# Side-chain requirements of a nanobody against a Nocardioides YdhG-like protein

The starting design is a 117-residue nanobody (VHH), modelled against a YdhG-like domain-containing protein from Nocardioides with its CDR2 lying across the target's N-terminal helices and a neighbouring strand.

Target sequence: MTEVEAYLETLAQADADIIRGYYTRALELVPEAIPARKYGMAALAYRDRGLVAIVVRAHGFSLCPFGSAPIERAAWLLGGLPTSSGAVRFTADRLIPPAAFDQMVLDSREGIDARLTRS

Starting design: QLQLVESGGGLVQAGGSMRLSCAASGFTSFDVTGWHRQAPGKQRELVAKIFDHFTYGDDSVKGRFTISRDNTKNTVYLQMNSLKVEDTAVYYCAASVITGDSSRRYWGQGTQVTVSS

Folding the sequences together gives this model.
Amino acid sequence: MTEVEAYLETLAQADADIIRGYYTRALELVPEAIPARKYGMAALAYRDRGLVAIVVRAHGFSLCPFGSAPIERAAWLLGGLPTSSGAVRFTADRLIPPAAFDQMVLDSREGIDARLTRS
Amino acid sequence: QLQLVESGGGLVQAGGSMRLSCAASGFTSFDVTGWHRQAPGKQRELVAKIFDHFTYGDDSVKGRFTISRDNTKNTVYLQMNSLKVEDTAVYYCAASVITGDSSRRYWGQGTQVTVSS
Repeated sequence: MTEVEAYLETLAQADADIIRGYYTRALELVPEAIPARKYGMAALAYRDRGLVAIVVRAHGFSLCPFGSAPIERAAWLLGGLPTSSGAVRFTADRLIPPAAFDQMVLDSREGIDARLTRS
Repeated sequence: QLQLVESGGGLVQAGGSMRLSCAASGFTSFDVTGWHRQAPGKQRELVAKIFDHFTYGDDSVKGRFTISRDNTKNTVYLQMNSLKVEDTAVYYCAASVITGDSSRRYWGQGTQVTVSS
């Protein structure tokens, strides 16, 4: 059982299903991604660095693309969802738009590749 | 000893079907499993992978190949339908064991799949 599945099993089914949908899409975008634990969160990792993590919070969900740049670049696609320097907050009634999610995942991958001298 | 053993390869007509199996022995658990293939003169490429309830399939095989896993038998399967000549390759099973922040990958010896026209 991976860190991702172990986390999802602690959640209500509806919440777990939302996160599974996003991780399924992330794997389509970044086939090399594997499950891991990063900064105490269950996450998808790429080249041993955090790619994306989604966790339940007191008031919905938090998506971490492991950098502020993916969030800043996606701001125009987020439709006013609350953000911080490291996370986008969303709820079951107000999901991250597909285009914003895709861009954040791909920008997270690009940032990892740029930091590594060879990919 | 940790070992991956592929089976089910062979010769098949185009349009036919074949099921590959990969038995994992000596593993107490394995987290990510998948199939890669290597055609003559080409680099090995990822075909499909599975972990937990997540699956990935390469665009070239989507809709034709299905990966599945039986945890009670420590076995991963690749069901290949609507086979094409370009699917001819040696198919390798891979498994990753993930511990904390690191992983280790293991490979099988491969099984030949040949698709004739």

Numbering runs sequentially along each chain and follows no antibody scheme. In CDR2, F54 rests against target V4, L8, R20 and Y23, F51 against target T2, L27 and P35, and Y56 against target L27 and P31. Binder K49 hydrogen-bonds to the target backbone at P31 and A33, while binder D52 hydrogen-bonds to target T2 and lies near the like charge of target E5. On the target's strand, V32 of CDR1 meets I34 and P35, and I98 of CDR3 also touches that proline.

Every structure and binding outcome here is a prediction from a modelled interface, not a measurement. Each step makes one substitution in the template, the best binder design so far, and is judged against it.

## 1. Y56L

Y56L, in CDR2, scores below the template. The tyrosine lies against target L27 and P31, whereas the leucine variant cannot be placed with confidence. Leucine is hydrophobic but shorter and not flat, so it may fail to span the same surface. The starting design remains the template.

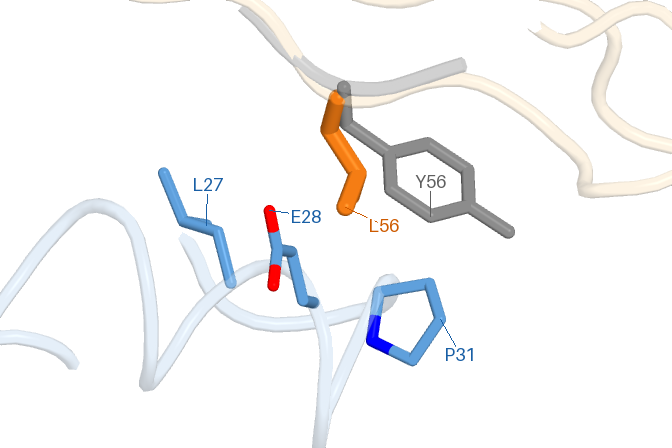
Y56L is laid onto the earlier design's pose, with the old side chain in gray, the new one in orange, and target L27, E28 and P31 in blue. Only one of the repeated predictions is pictured each time, with dashes for its possible hydrogen bonds; the text goes by what most predictions agree on, which may be fewer bonds.

## 2. H53S

With H53S, also in CDR2, predicted binding is greatly improved. Histidine only grazes E5 and R20 on the target's helices, while serine hydrogen-bonds to both. Its small hydroxyl can donate and accept hydrogen bonds, which probably suits a tight space between an acid and a base. The gain comes even though framework D59 now lies near the like charge of target E28. H53S is carried forward.

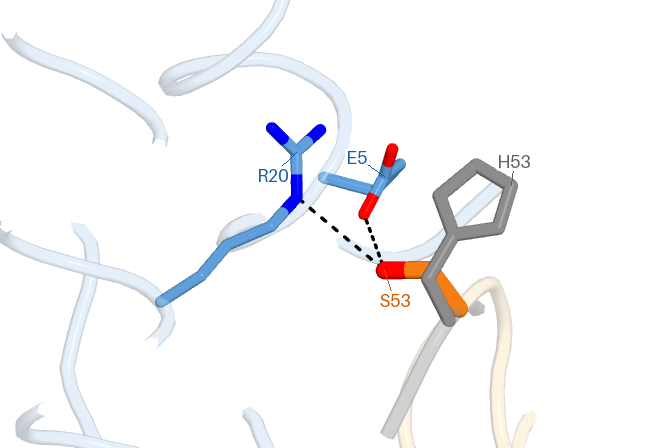
H53S is shown with target E5 and R20.

## 3. V32W

The CDR1 substitution V32W gives a much poorer predicted binder. Valine fits against target I34 and P35, and with tryptophan no reliable binding arrangement emerges. The likely reason is that an indole ring needs more room than this strand leaves. The template keeps V32.

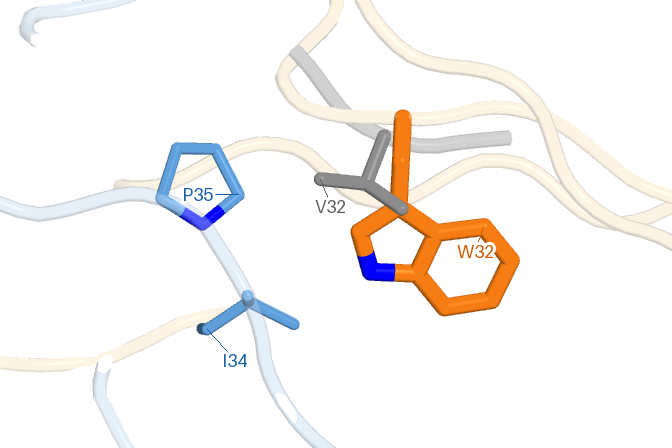
V32W appears beside target I34 and P35.

## 4. D31E

D31E, at the adjacent CDR1 position, scores above the template. Aspartate hardly reaches target M1 and T2, but glutamate settles against T2. Because the charge is the same, the extra methylene plausibly supplies the reach needed to engage the target's N-terminus. The template now carries H53S and D31E.

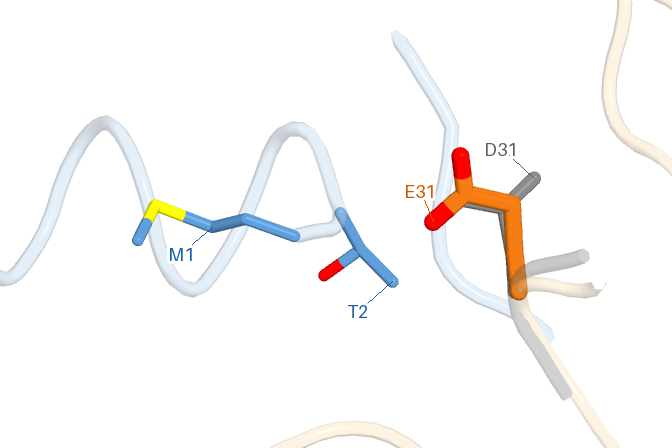
D31E is drawn with target M1 and T2.

## 5. F54L

Predicted binding is sharply reduced by F54L in CDR2. The template's phenylalanine contacts target V4, L8, R20, Y23 and L27, and leucine retains only R20. Binder Y56 picks up target L27 without making good the loss. This largely hydrophobic patch on the helices seems to need the breadth of an aromatic ring, and F54 stays.

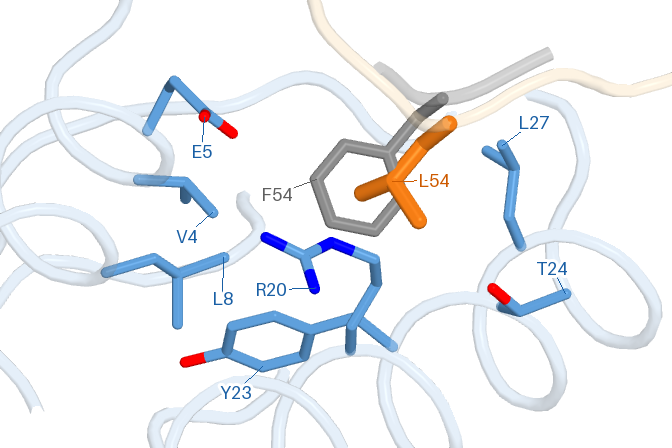
F54L is shown among target V4, E5, L8, R20, Y23, T24 and L27.

## 6. F54Q

F54Q scores far below the template. The ring's contacts with the target helices give way to a complex too uncertain to interpret. Glutamine is polar and flexible, so the result agrees with step 5 in suggesting a need for a broad nonpolar surface. The substitution is set aside.

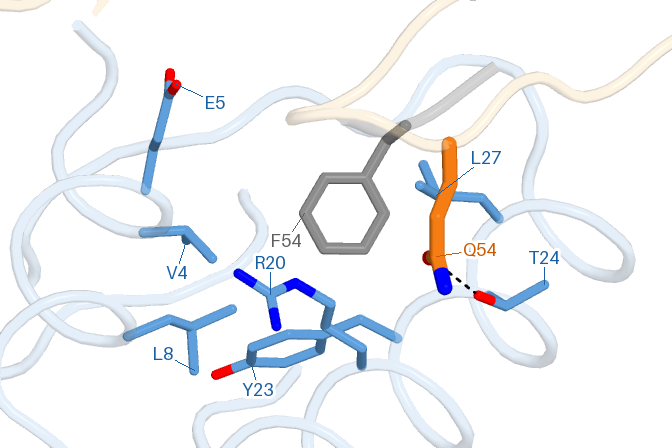
F54Q is drawn with target residues including V4, L8, R20, Y23 and L27.

## 7. S102T

S102T, in CDR3, leaves predicted binding essentially unchanged. Serine and threonine both merely brush target D48, so the added methyl group apparently finds nothing to engage or obstruct. The template retains serine.

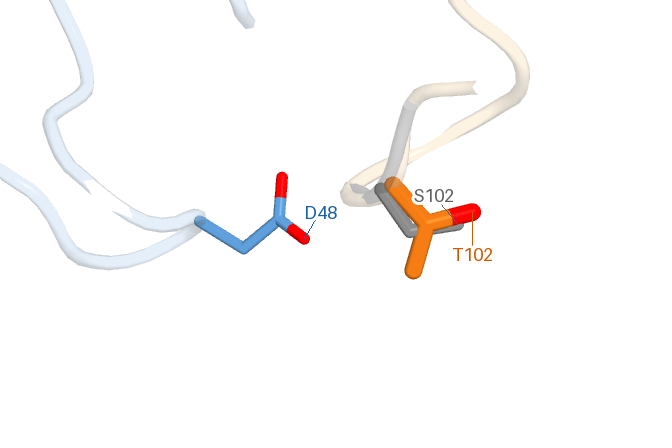
S102T appears next to target D48.

## 8. F51W

The CDR2 variant F51W is a poorer predicted binder than the template. Phenylalanine sits against target T2, L27 and P35. Tryptophan keeps T2 and P35 and reaches target V4 and L44, but gives up L27. The larger ring may sit less comfortably here, a reminder that touching more residues need not mean fitting better. F51 is kept.

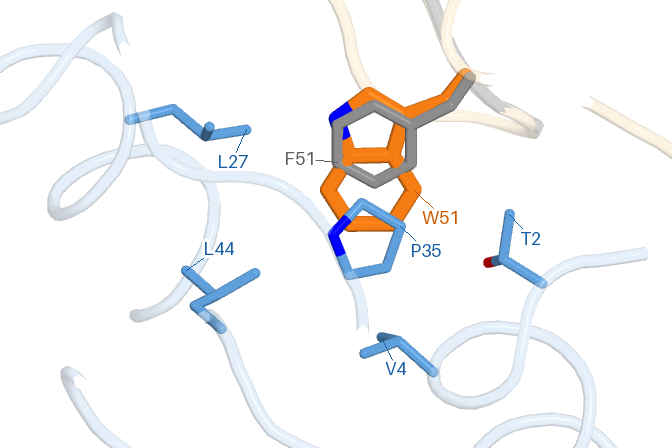
F51W is shown with target T2, V4, L27, P35 and L44.

## 9. S53Y

With S53Y in CDR2, predicted binding is greatly reduced. Tyrosine leans on target E5 and R20 but lacks serine's hydrogen bonds to them, presumably because its hydroxyl lies too far from the backbone. Framework K62 also loses a salt bridge to target E28, and binder D59 is no longer near that glutamate, suggesting a wider shift. S53 remains.

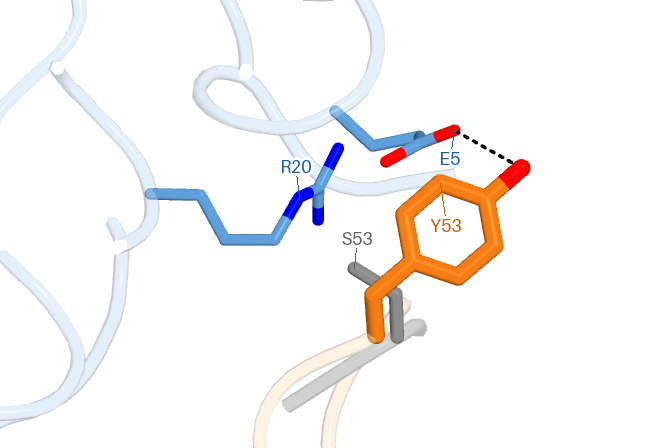
S53Y is drawn beside target E5 and R20.

## 10. I98F

I98F, in CDR3, falls far below the template in score. Isoleucine contacts target P35, whereas phenylalanine lies on target I34. Binder V32 loses its own contact with I34, and binder Y56 and D59 part from target E28. The ring may crowd its neighbour and disturb how the nanobody sits. The template keeps I98.

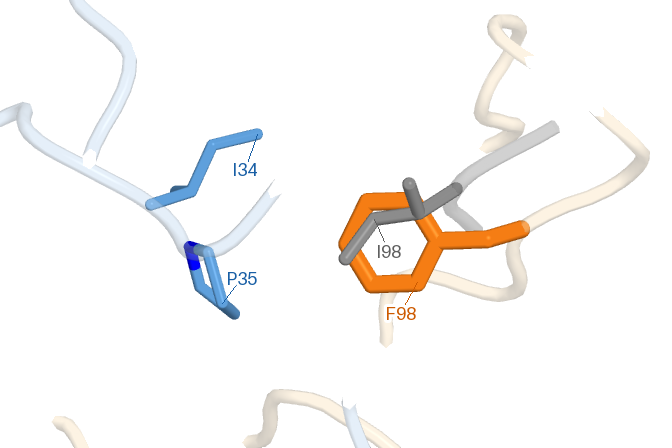
I98F appears with target I34 and P35.

## 11. E31Y

E31Y, in CDR1, reduces predicted binding. Glutamate rests on target T2, which tyrosine scarcely touches. Binder F30 gains contact with target M1 and T2, and target L27 passes from binder F54 to Y56. These rearrangements do not appear to compensate for the lost glutamate, and E31 is retained.

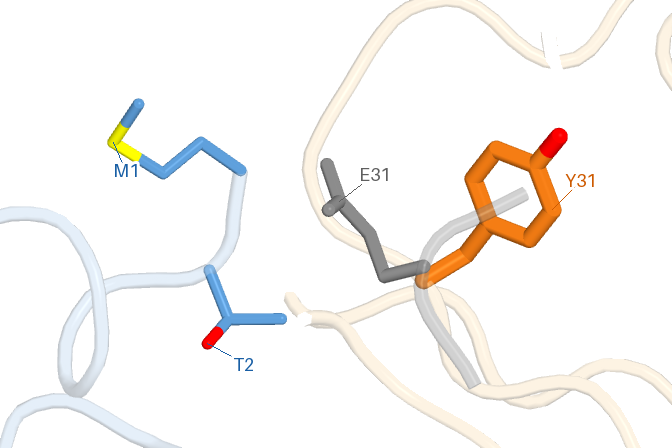
E31Y is shown near target M1 and T2.

## 12. K49S

The CDR2 substitution K49S yields a far poorer predicted binder. Lysine hydrogen-bonds to the target backbone at P31 and A33, while serine makes no consistent contact. Binder I98 also loses target P35, and D59 no longer approaches target E28. Serine is probably too short to reach the loop's carbonyl oxygens, and the template is left as it is.

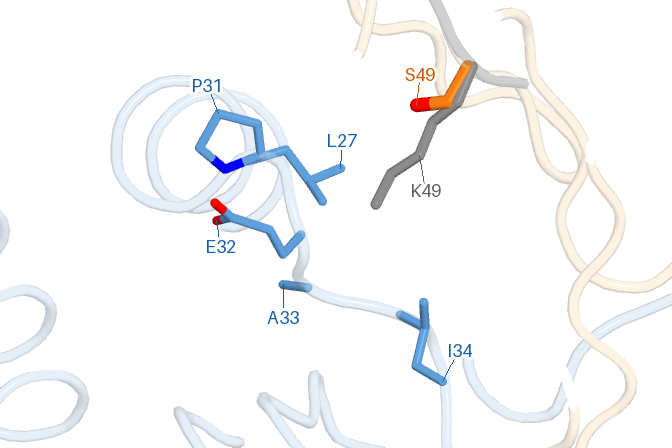
K49S is drawn with target L27, P31, E32, A33 and I34.

## 13. D101R

D101R, in CDR3, scores below the template. A hydrogen bond from this residue's backbone to target K38 survives, but aspartate's packing against that lysine is lost. Placing a positive side chain beside another is a plausible cause. D101 stays.

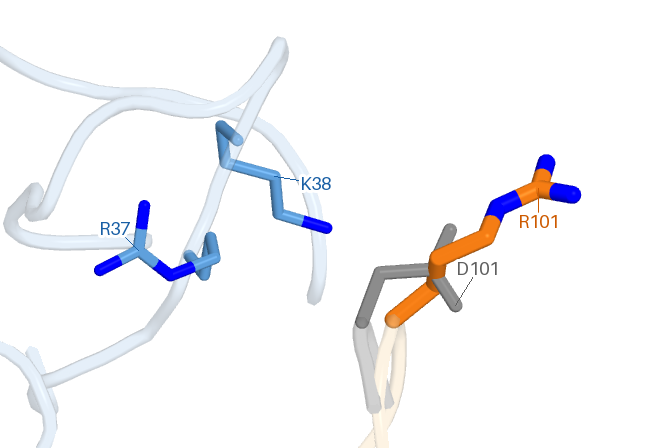
D101R appears beside target R37 and K38.

## 14. K49M

Predicted binding is much reduced with K49M. Where lysine bonds to the backbone of target P31 and A33, the methionine variant has no dependable placement. Methionine offers much of lysine's length without its charged amine. Together with step 12, this suggests that the position needs both reach and a hydrogen-bond donor. The template keeps lysine.

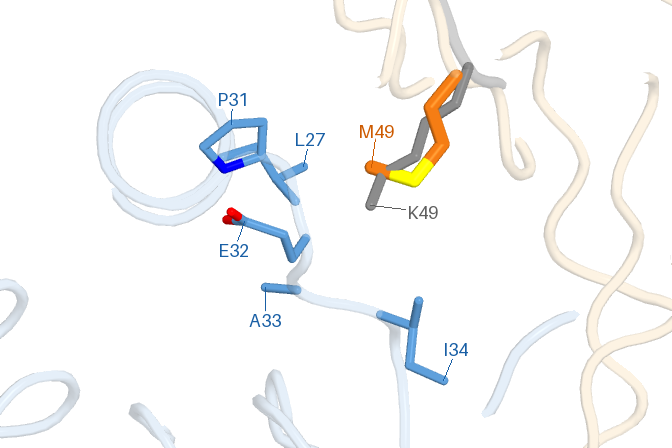
K49M is shown with target L27 and the stretch from P31 to I34.

## 15. S53D

S53D makes a much poorer predicted binder. Serine links target E5 and R20, and the aspartate variant is modelled too uncertainly for its contacts to be read. A carboxylate might suit the arginine, but it would probably repel the glutamate and could not donate a hydrogen bond to it. Serine is retained.

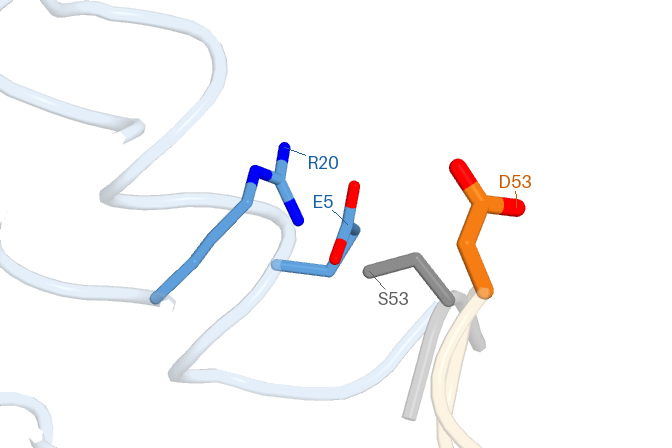
S53D is laid onto the earlier design's pose beside target E5 and R20.

## 16. S96Y

S96Y, in CDR3, gives a better predicted binder. Serine has no persistent contact with the target, whereas tyrosine lies against target I34, which binder I98 now touches as well. The ring probably covers hydrophobic surface that serine leaves open. Unlike the ring introduced in step 10, it does so while binder V32 keeps its contacts. S96Y joins the template.

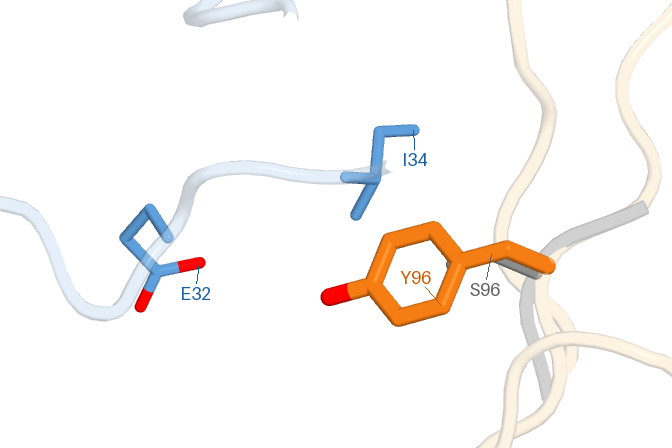
S96Y is drawn with target E32 and I34.

## 17. S102K

The CDR3 variant S102K scores about level with the template. Lysine, like serine, only skims target D48, and no salt bridge appears despite the opposite charges. As in step 7, the position seems peripheral, and S102 is kept.

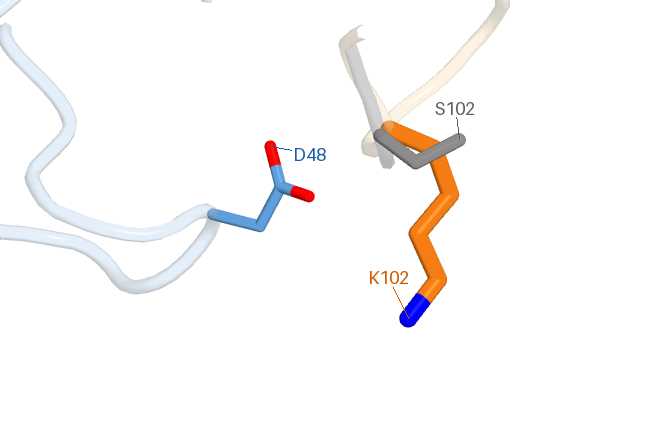
S102K is shown next to target D48.

## 18. E31R

With E31R in CDR1, predicted binding is reduced. In the current template, glutamate lies against target M1 and hydrogen-bonds to its backbone. Arginine makes only glancing contact with target M1 and T2, although binder D52 gains contact with M1. Since aspartate and tyrosine also fare less well, the site seems to prefer an acidic group with sufficient reach. E31 stays.

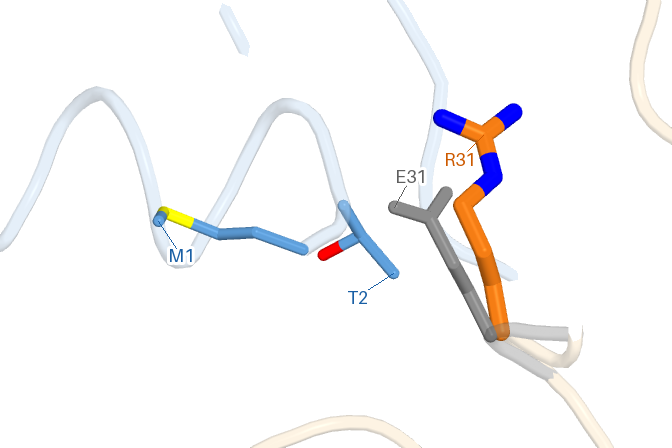
E31R appears with target M1 and T2.

## The resulting design and the target's preferences

The best design of the series is the template from step 16, which carries D31E, H53S and S96Y. It scores far above the starting design, and its interface is predicted with confidence.

Final design: QLQLVESGGGLVQAGGSMRLSCAASGFTSFEVTGWHRQAPGKQRELVAKIFDSFTYGDDSVKGRFTISRDNTKNTVYLQMNSLKVEDTAVYYCAAYVITGDSSRRYWGQGTQVTVSS

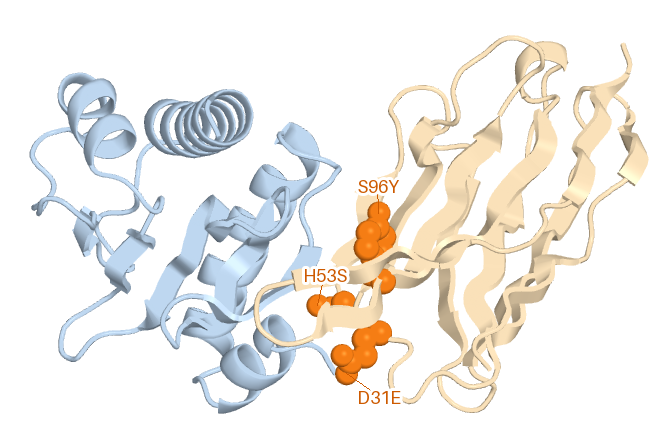
The whole final complex is shown with the target in pale blue, the binder in pale orange, and the side chains from D31E, H53S and S96Y as orange spheres.

The predictions favor an interface centred on CDR2. Phenylalanine suits binder position 54, on the hydrophobic patch of the target's helices, and position 51, against target T2, L27 and P35. Tyrosine is preferred to leucine at 56, beside target P31. The polar requirements look just as specific: a long donor, K49, for the backbone of target P31 and A33, and a small neutral hydroxyl, S53, for target E5 and R20.

Around this core, the target strand at I34 and P35 is best served by aliphatic side chains at binder positions 32 and 98, with tyrosine at 96. The target's N-terminus favors glutamate at binder position 31, and target K38 favors aspartate over arginine at 101. Binder L46, D52, K62 and S103 contact target P31, T2, E28 and D48 respectively, but their contributions are untested. Binder position 102 tolerates both alternatives tried.

The predictions argue most strongly against bulky rings at binder positions 32, 53 and 98, a negative charge at 53, and the loss of either the ring at 54 or the lysine at 49. They also disfavor tryptophan at 51 and tyrosine or arginine at 31. Added size appears to help only where a side chain falls short of the target and its replacement matches the chemistry it reaches.